# Editing a nanobody against mycobacterial tryptophanase

The target is tryptophanase from Mycobacterium.

Target sequence: MIDPPFISDADMAWSLIDAIKPCLTDYERTVAFVELGCGDGYLVIQRILTALVSTPSALPMAILAKLSRWLNGYAGSPEEPQLRMMLALICLRRCEARSRND

Starting nanobody: EVQLVESGGGLVQPGGSLRLSCAASGRTDNIDLMAWYRQAPGKGRELVAGISNAGPTYYADSVKGRFTISRDNAKNTLYLQMNSLRPEDTAVYYCVAVELPLYGSTGELLGAEVYWGQGTLVTVSS

Folding the sequences together gives this model.
């Protein structure tokens, strides 16, 4: 079975920054750009996901789907179980941000 | 379609314990996370604890060390053991199941669902 195209850490990090940039300070955006320039896209992703788990905020569904595809590149890695948990929690936080009752 | 049915709520004194259960039925094969939410009177819903199908768990700081989430995959049942209960734990507790978004080969959205139970009331009062 041929898997979907691999999504790089840099591509995923950029998509996340673009999706949440209205909520970022100038300092936070600058730090993210420096980390991306240093090749540390995974650190950017991890930091953003950790923040999203901690607060009720909404990501577009398309971004959540892209994150799910990006996680395929971590299949079998020791990081994958925790990353998948964080993604599922972010989906729930999205529901909190939209409504008290669905 | 997934159905979730909670049980085990009730009245308990401060310091007491309760165990909540949530039986899941229907098409449960694609569920990535099950969780407990609670809603206190006059407040929004609050994520309490979660457990992923891959194993990791999550606890809100307010319940860490007092509540334990667990899952029996053979029975499709989610549990929340609540110890050292406090009056601020009074709320309706909801079982929740999450199916993460998947895209098909043509880019169409195939799934992205959150399912809610009916809730079970927990009252912590002397």

All structures and binding effects here are computed rather than measured, so they may be mistaken.

1. Gly50Asn+Ile51Tyr, in the nanobody's CDR2, is predicted to be deleterious. Neither original residue has a steady contact with the target, and the edited nanobody cannot be placed with confidence, so there are no new contacts to interpret. Both edits add bulk, and either could be responsible. The starting sequence remains the working design.

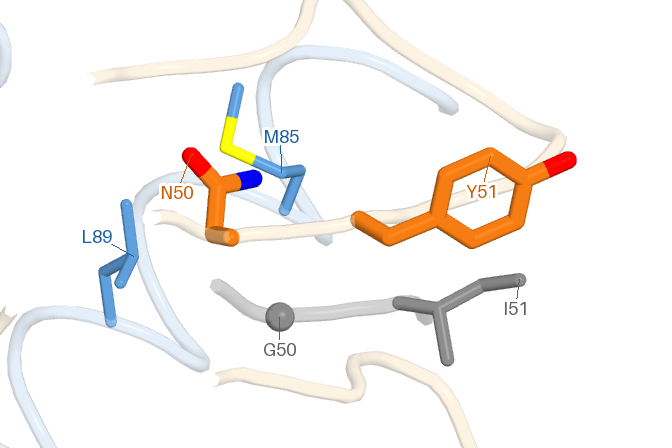
Gly50Asn+Ile51Tyr with target Met85 and Leu89, showing old side chains in gray, new ones in orange and target residues in blue. The close-ups each come from a single predicted structure, whose polar contacts are dashed; the text goes by what most predictions agree on, which may be fewer bonds.

2. Gly50Arg ranks lower than the working design. Where glycine made no lasting contact, arginine reaches target Leu89, and the binder gains contacts elsewhere, including a salt bridge from its Asp32 to target Arg84. However, binder Leu47, Pro56 and Tyr58 lose their packing against target Arg93, Pro81 and Leu89, respectively. The long side chain may make room for itself at its neighbors' expense.

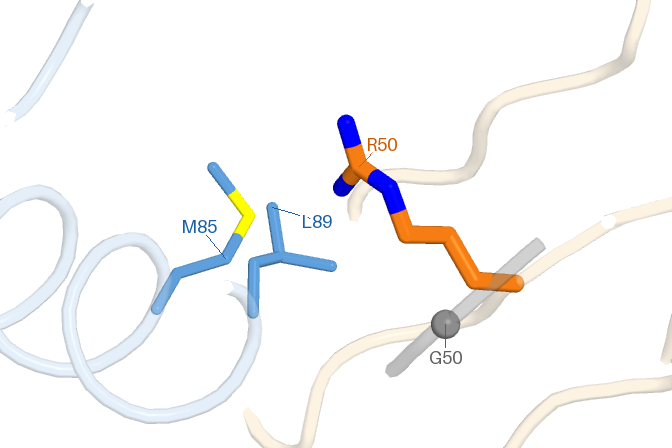
Gly50Arg with target Met85 and Leu89.

3. With Pro56Ile+Leu102Phe, the modelled interface improves. Isoleucine in CDR2 covers the same target residues as proline did, Pro81, Gln82 and Met85, while position 102 in CDR3 has no steady partner before or after. The gains lie nearby: binder Val98 meets target Ala88, and binder Pro101 forms a backbone hydrogen bond with target Ser68. CDR3 may be settling differently, though neither edit can be credited alone. Both enter the working design.

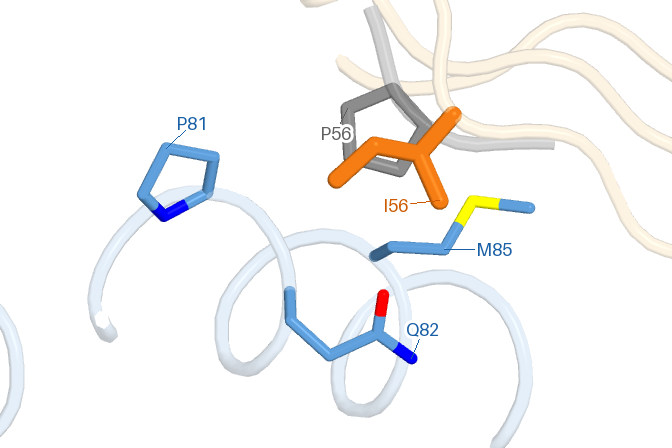
Pro56Ile with target Pro81, Gln82 and Met85.

4. Tyr58Phe+Tyr103Arg is expected to hurt. Without its hydroxyl, the ring at CDR2 position 58 loses a hydrogen bond to target Arg93, although it keeps target Leu89 and adds Val53. In CDR3, Tyr103 rested against target Ala65, whereas arginine finds no stable partner. Several other CDR3 contacts rearrange as well. Each edit gives something up, so the cost cannot be assigned to just one.

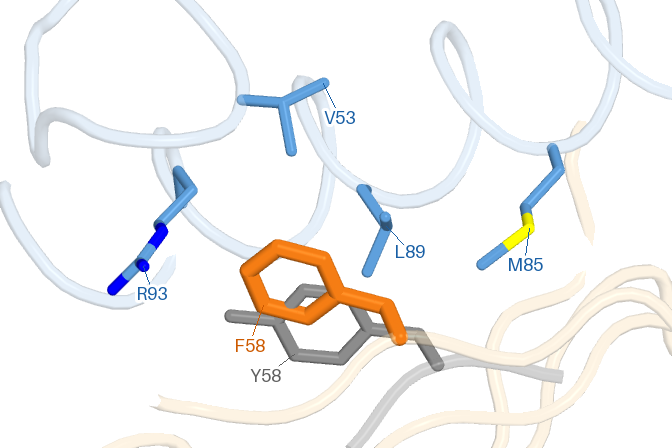
Tyr58Phe with target Val53, Met85, Leu89 and Arg93.

5. Pro101Tyr, in CDR3, is predicted to be beneficial. Proline lay against target Met61, Leu64 and Ala65 and made the backbone hydrogen bond to Ser68, yet tyrosine holds no steady contact at all. Instead, the nanobody shifts on the target. Binder Tyr58, Leu100 and Glu108 gain target Val53, Cys91 and Ala65, respectively, while binder Tyr58 loses its bond to target Arg93 and binder Val98 leaves target Ala88 and Cys91. Removing proline's backbone constraint may allow a better overall fit, but the contacts alone do not explain the gain. The edit is carried forward.

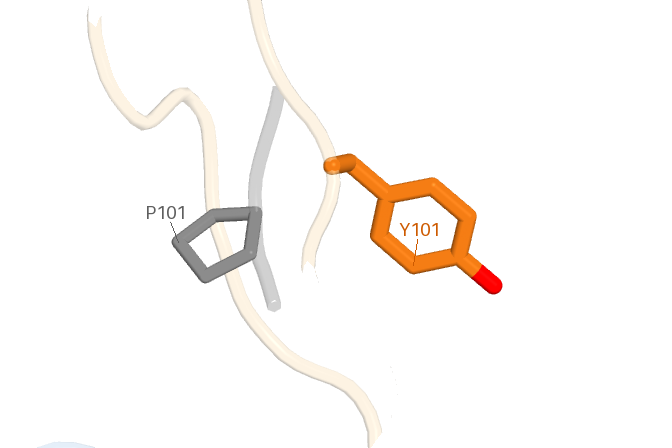
Pro101Tyr, with the old binder laid onto the new pose and no target residue near enough to draw.

6. With Thr106Ser+Val114Trp, both in CDR3, the modelled interaction gets much weaker. Thr106 only grazed target Pro4 and Asn72, while Val114 sat against Leu92 and Cys95 on a target helix. The variant has no reliable pose. A plausible reading is that tryptophan is too large for the space valine fills, although the paired edit leaves this unproven.

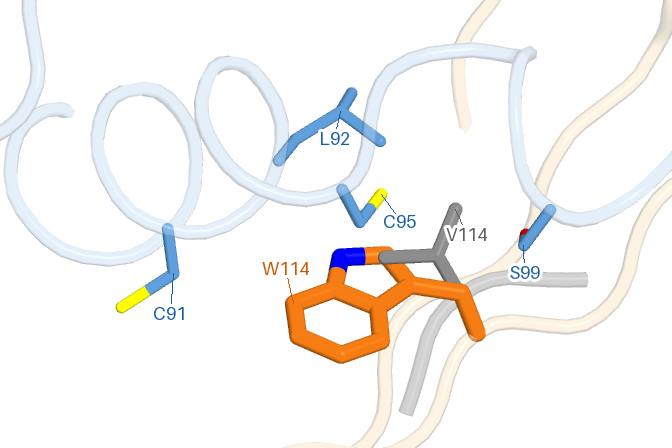
Val114Trp with target Cys91, Leu92, Cys95 and Ser99.

7. Gly107His+Ala112Met is predicted to be neutral. In CDR3, histidine skims target Ser68 and Asn72 much as glycine did, and also brushes Arg69. Methionine turns alanine's faint contact with target Cys91 into packing against Met61, Cys91 and Cys95. These sulfur-containing neighbors are reasonable company for a flexible nonpolar side chain, but the pair brings no net gain and is not kept.

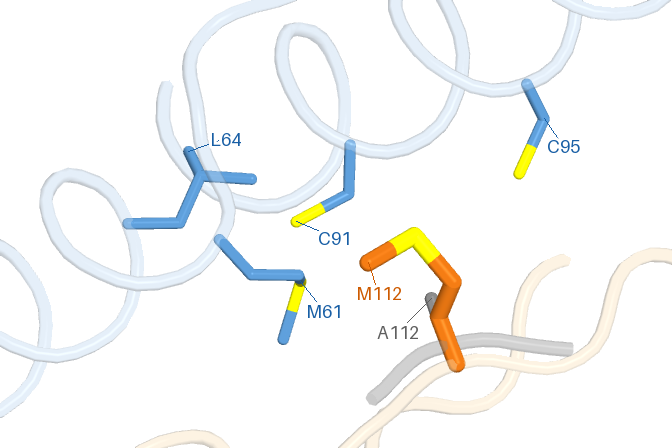
Ala112Met with target Met61, Leu64, Cys91 and Cys95.

8. Thr106Ile ranks about level with the working design. Threonine's glancing contacts with target Pro4 and Asn72 give way to a backbone hydrogen bond with Asn72. That bond does not use the isoleucine side chain, which may be why exchanging a polar group for a nonpolar one matters so little here.

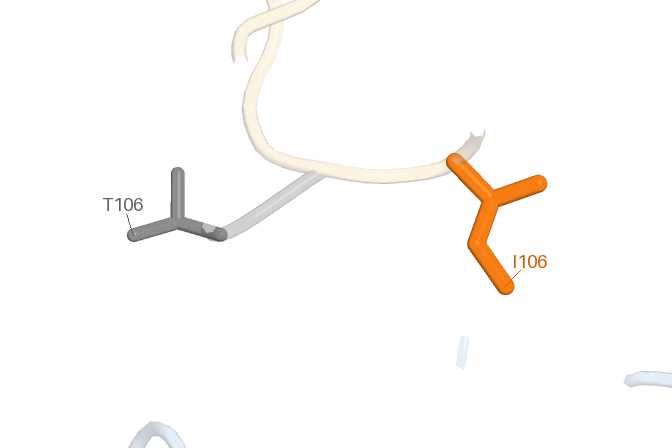
Thr106Ile, with the old binder laid onto the new pose and no target residue close enough to show.

9. Tyr58His+Thr106Met leaves the modelled interaction essentially unchanged. Histidine lies against target Val53 and Leu89 just as tyrosine does, suggesting that a smaller ring can cover this nonpolar patch. Methionine at binder position 106 makes the same backbone bond to target Asn72 that isoleucine did. Neither edit is adopted.

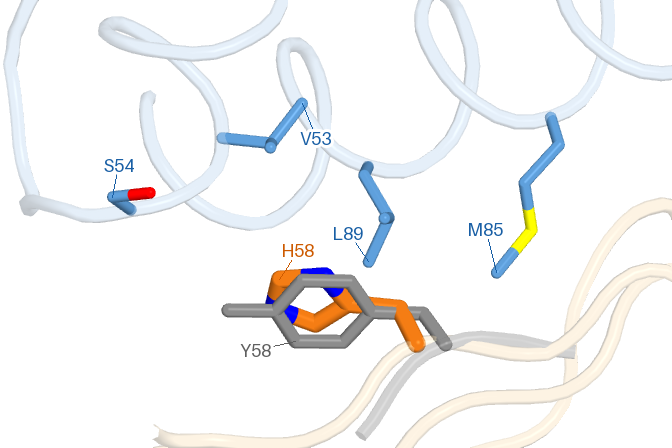
Tyr58His with target Val53, Ser54, Met85 and Leu89.

10. Ile56Ala+Gly107Ser is expected to neither help nor hurt. Alanine keeps target Met85 but no longer reaches Pro81 or Gln82, and binder Tyr58 takes over a contact with Met85 from binder Leu33. Serine, like glycine, only brushes target Ser68 and Asn72. The extra reach of isoleucine appears to contribute little.

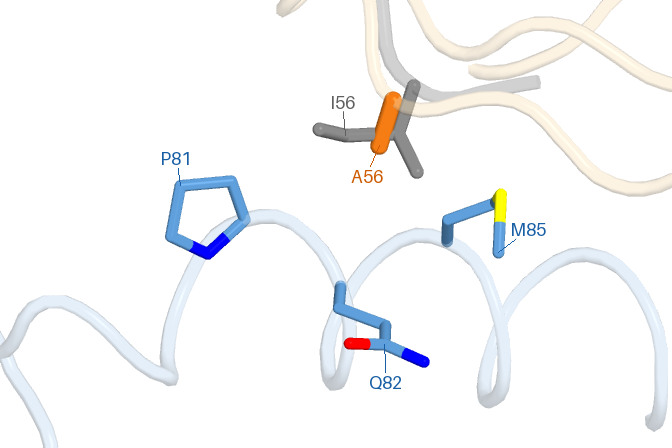
Ile56Ala with target Pro81, Gln82 and Met85.

11. Ile56Val+Leu100Phe ranks far lower. Valine retains target Pro81 and Met85 but drops Gln82. In CDR3, Leu100 nestled against target Leu87, Ala88 and Cys91, and phenylalanine keeps only the last two. The backbone hydrogen bond between binder Leu109 and target Ser68 also disappears. Both edited positions lose a contact, so this variant alone cannot separate their effects.

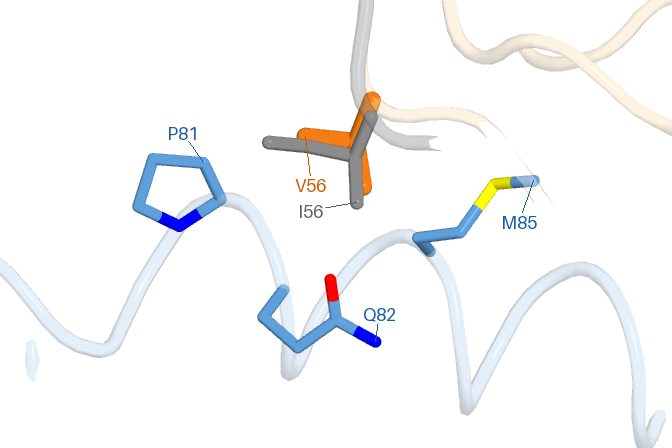
Ile56Val with target Pro81, Gln82 and Met85.

12. Ile56Val by itself is predicted to be neutral. Valine is one carbon shorter than isoleucine but similarly branched and nonpolar, and here it touches all three of the same target residues, Pro81, Gln82 and Met85. This points to Leu100Phe as the likely source of the previous variant's large drop.

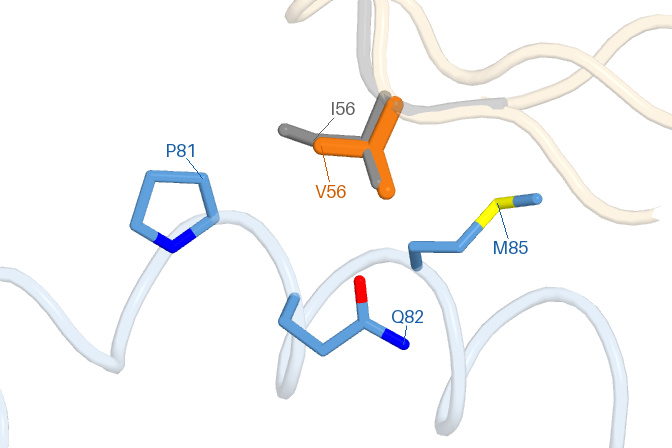
Ile56Val beside target Pro81, Gln82 and Met85.

13. With Phe102Tyr+Gly111Met, the modelled interface is about as good as before. Binder Phe102, which in the current pose leans on target Leu87, moves to target Ser68 on gaining a hydroxyl. Methionine at CDR3 position 111 hardly engages target Met61 any more than glycine did. Binder Gly107 adds a backbone hydrogen bond to target Ser68, and binder Ala112 settles against target Cys91, but these additions bring no clear advantage. The working design stays as it is.

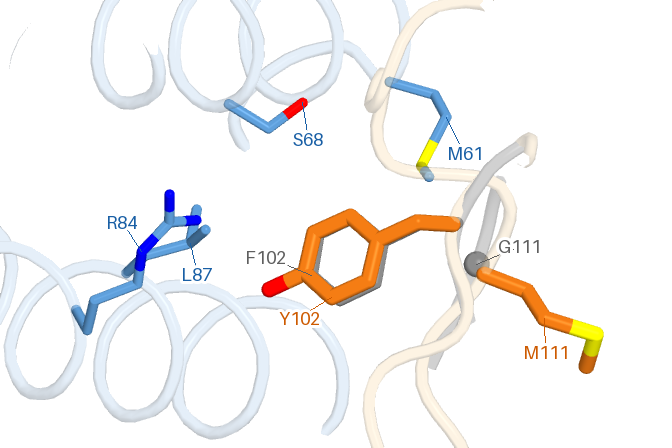
Phe102Tyr+Gly111Met with target Met61, Ser68, Arg84 and Leu87.

14. Val96Trp, at the base of CDR3, is predicted to be strongly deleterious. Valine presses against target Leu92, which is also surrounded by binder Tyr37, Val98 and Val114. With tryptophan, no dependable arrangement of the complex emerges. The likely inference is that this cluster is already closely packed and cannot take a double ring, however hydrophobic.

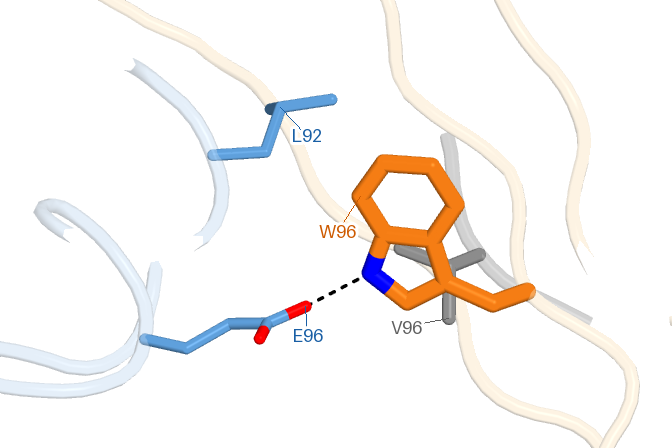
Val96Trp with target Leu92 and Glu96.

15. Leu100Phe alone makes the modelled interaction much weaker. As in variant 11, the ring keeps target Ala88 and Cys91 but loses Leu87, and binder Leu109 loses its backbone bond to target Ser68. This edit is therefore enough to cause a large drop. Since both side chains are nonpolar, shape is the probable cause: a broad, flat ring may sit poorly against the helix and displace the rest of the loop.

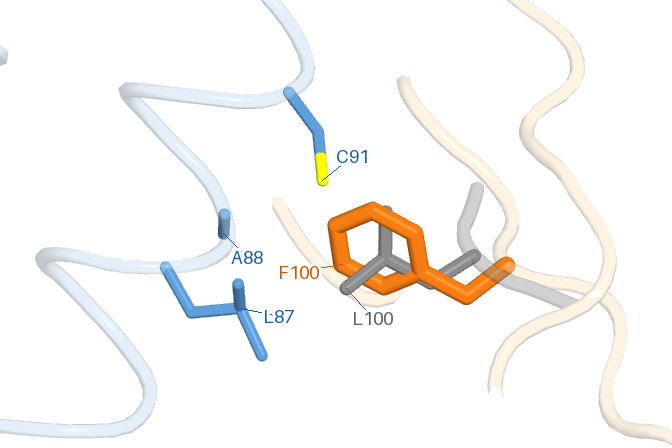
Leu100Phe with target Leu87, Ala88 and Cys91.

16. Met34Lys+Ser52Asn ranks about the same as the working design. Position 34 in CDR1 has no lasting target contact as either methionine or lysine. In CDR2, asparagine rests on target Met85 as serine did, one small polar residue standing in for another. Binder Leu100 loses target Leu87 here without an evident penalty, so losing that contact probably does not by itself explain the effect of Leu100Phe.

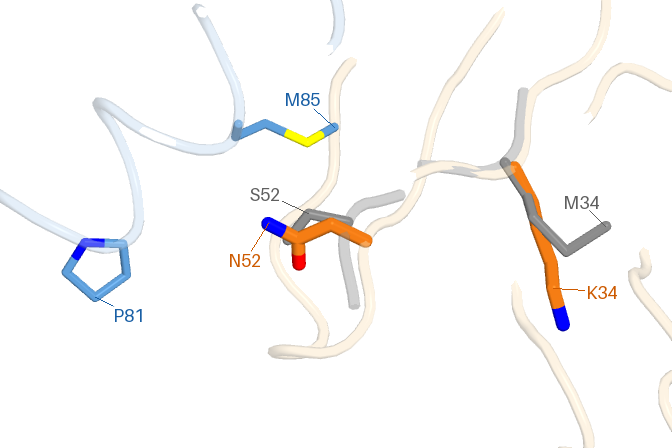
Met34Lys+Ser52Asn with target Pro81 and Met85.

17. Ile56Pro+Ala112Tyr is expected to help. Position 56 returns to its original proline and still covers target Pro81, Gln82 and Met85. Where alanine scarcely reached target Cys91, tyrosine lies against Met61, Cys91 and Arg94 and forms a hydrogen bond with Arg94. A ring with a polar tip seems well suited to this mixed surface. Binder Tyr58 replaces binder Leu33 on target Met85, and binder Leu109 leaves target Met61. The new contacts suggest a role for Tyr112, though the pair does not isolate it. Both edits join the working design.

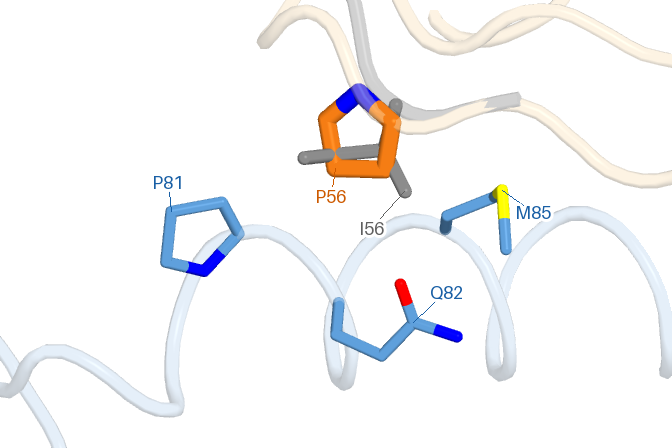
Ile56Pro with target Pro81, Gln82 and Met85.

18. Tyr58Met+Leu100Ile is predicted to be neutral. Methionine keeps tyrosine's contacts with target Met85 and Leu89 but gives up Val53, and binder Pro56 slips off target Gln82. Isoleucine preserves all of leucine's target partners, Leu87, Ala88 and Cys91. Set beside the phenylalanine variants, this suggests that position 100 suits an aliphatic side chain of about leucine's size. The pair is not carried forward.

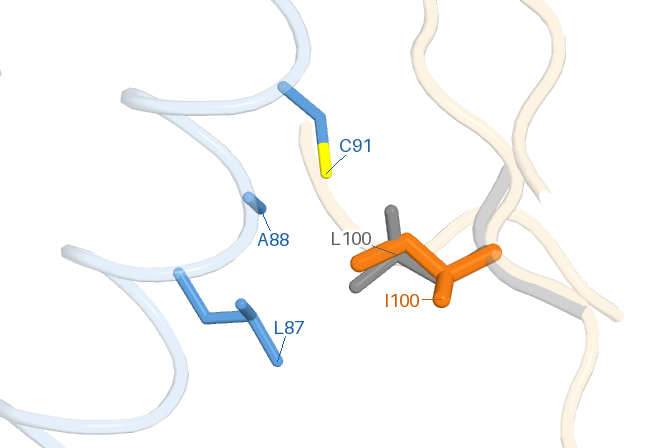
Leu100Ile with target Leu87, Ala88 and Cys91.

19. With Tyr112Pro, the modelled interface deteriorates. Proline holds only target Cys91, losing the packing against Met61 and Arg94 along with the hydrogen bond. Binder Leu109 returns to target Met61, and binder Phe102 moves from target Leu87 to Ser68, without making up the difference. This supports a contribution from the tyrosine side chain, although proline may also distort the CDR3 backbone.

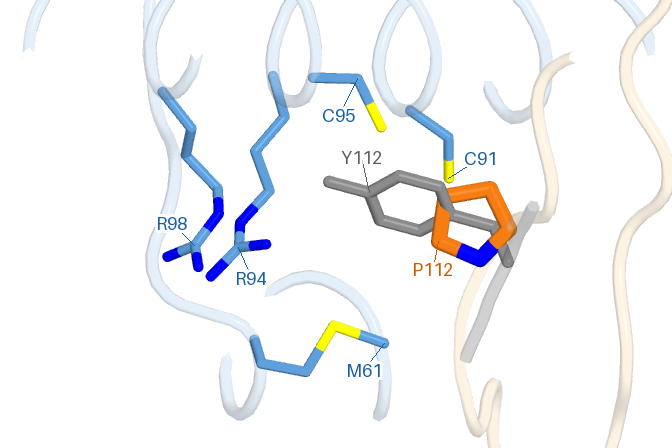
Tyr112Pro with target Met61, Cys91, Arg94, Cys95 and Arg98.

The best design overall is variant 17, which ranks far higher than the starting nanobody and has a confidently predicted interface. Because position 56 is back to proline, its net change is Pro101Tyr+Leu102Phe+Ala112Tyr, all in CDR3.

Final nanobody: EVQLVESGGGLVQPGGSLRLSCAASGRTDNIDLMAWYRQAPGKGRELVAGISNAGPTYYADSVKGRFTISRDNAKNTLYLQMNSLRPEDTAVYYCVAVELYFYGSTGELLGYEVYWGQGTLVTVSS

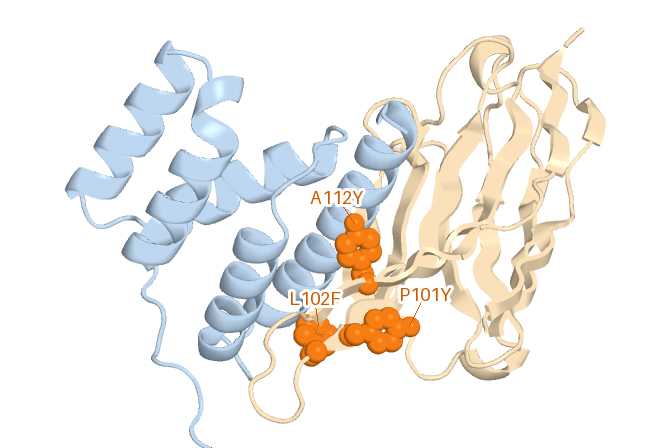
The whole final complex, with the target in pale blue, the binder in pale orange and the side chains that differ from the start as orange spheres.

Against this target, the predictions favor compact nonpolar side chains along the helical stretch from Met85 to Cys95. Binder Val96, Val98 and Val114 gather around target Leu92, binder Leu33 covers target Ala88 and Leu89, and leucine or isoleucine at binder position 100 fits against target Leu87, Ala88 and Cys91. The framework takes part too, with Tyr37 hydrogen bonding to target Glu96 and Leu47 lying against target Arg93, though neither is varied here.

Elsewhere in CDR3, the predictions favor tyrosine at 112, where it can both pack and hydrogen bond to target Arg94, and tyrosine over proline at 101, apparently through an effect on the pose. Binder Phe102 meets target Leu87, but its separate value is unknown. Binder Thr106 and Leu109 supply backbone hydrogen bonds to target Asn72 and Ser68. Binder positions 56, 106 and 107 accept several side chains, and 58 tolerates histidine or methionine in the pairs tried.

The predictions argue against tryptophan at binder position 96, phenylalanine at 100, arginine at 50 and proline at 112. Tryptophan at 114 is also suspect, as are the pairs Gly50Asn+Ile51Tyr and Tyr58Phe+Tyr103Arg. On this surface, added bulk is expected to help only where there is room for it and a suitable partner within reach.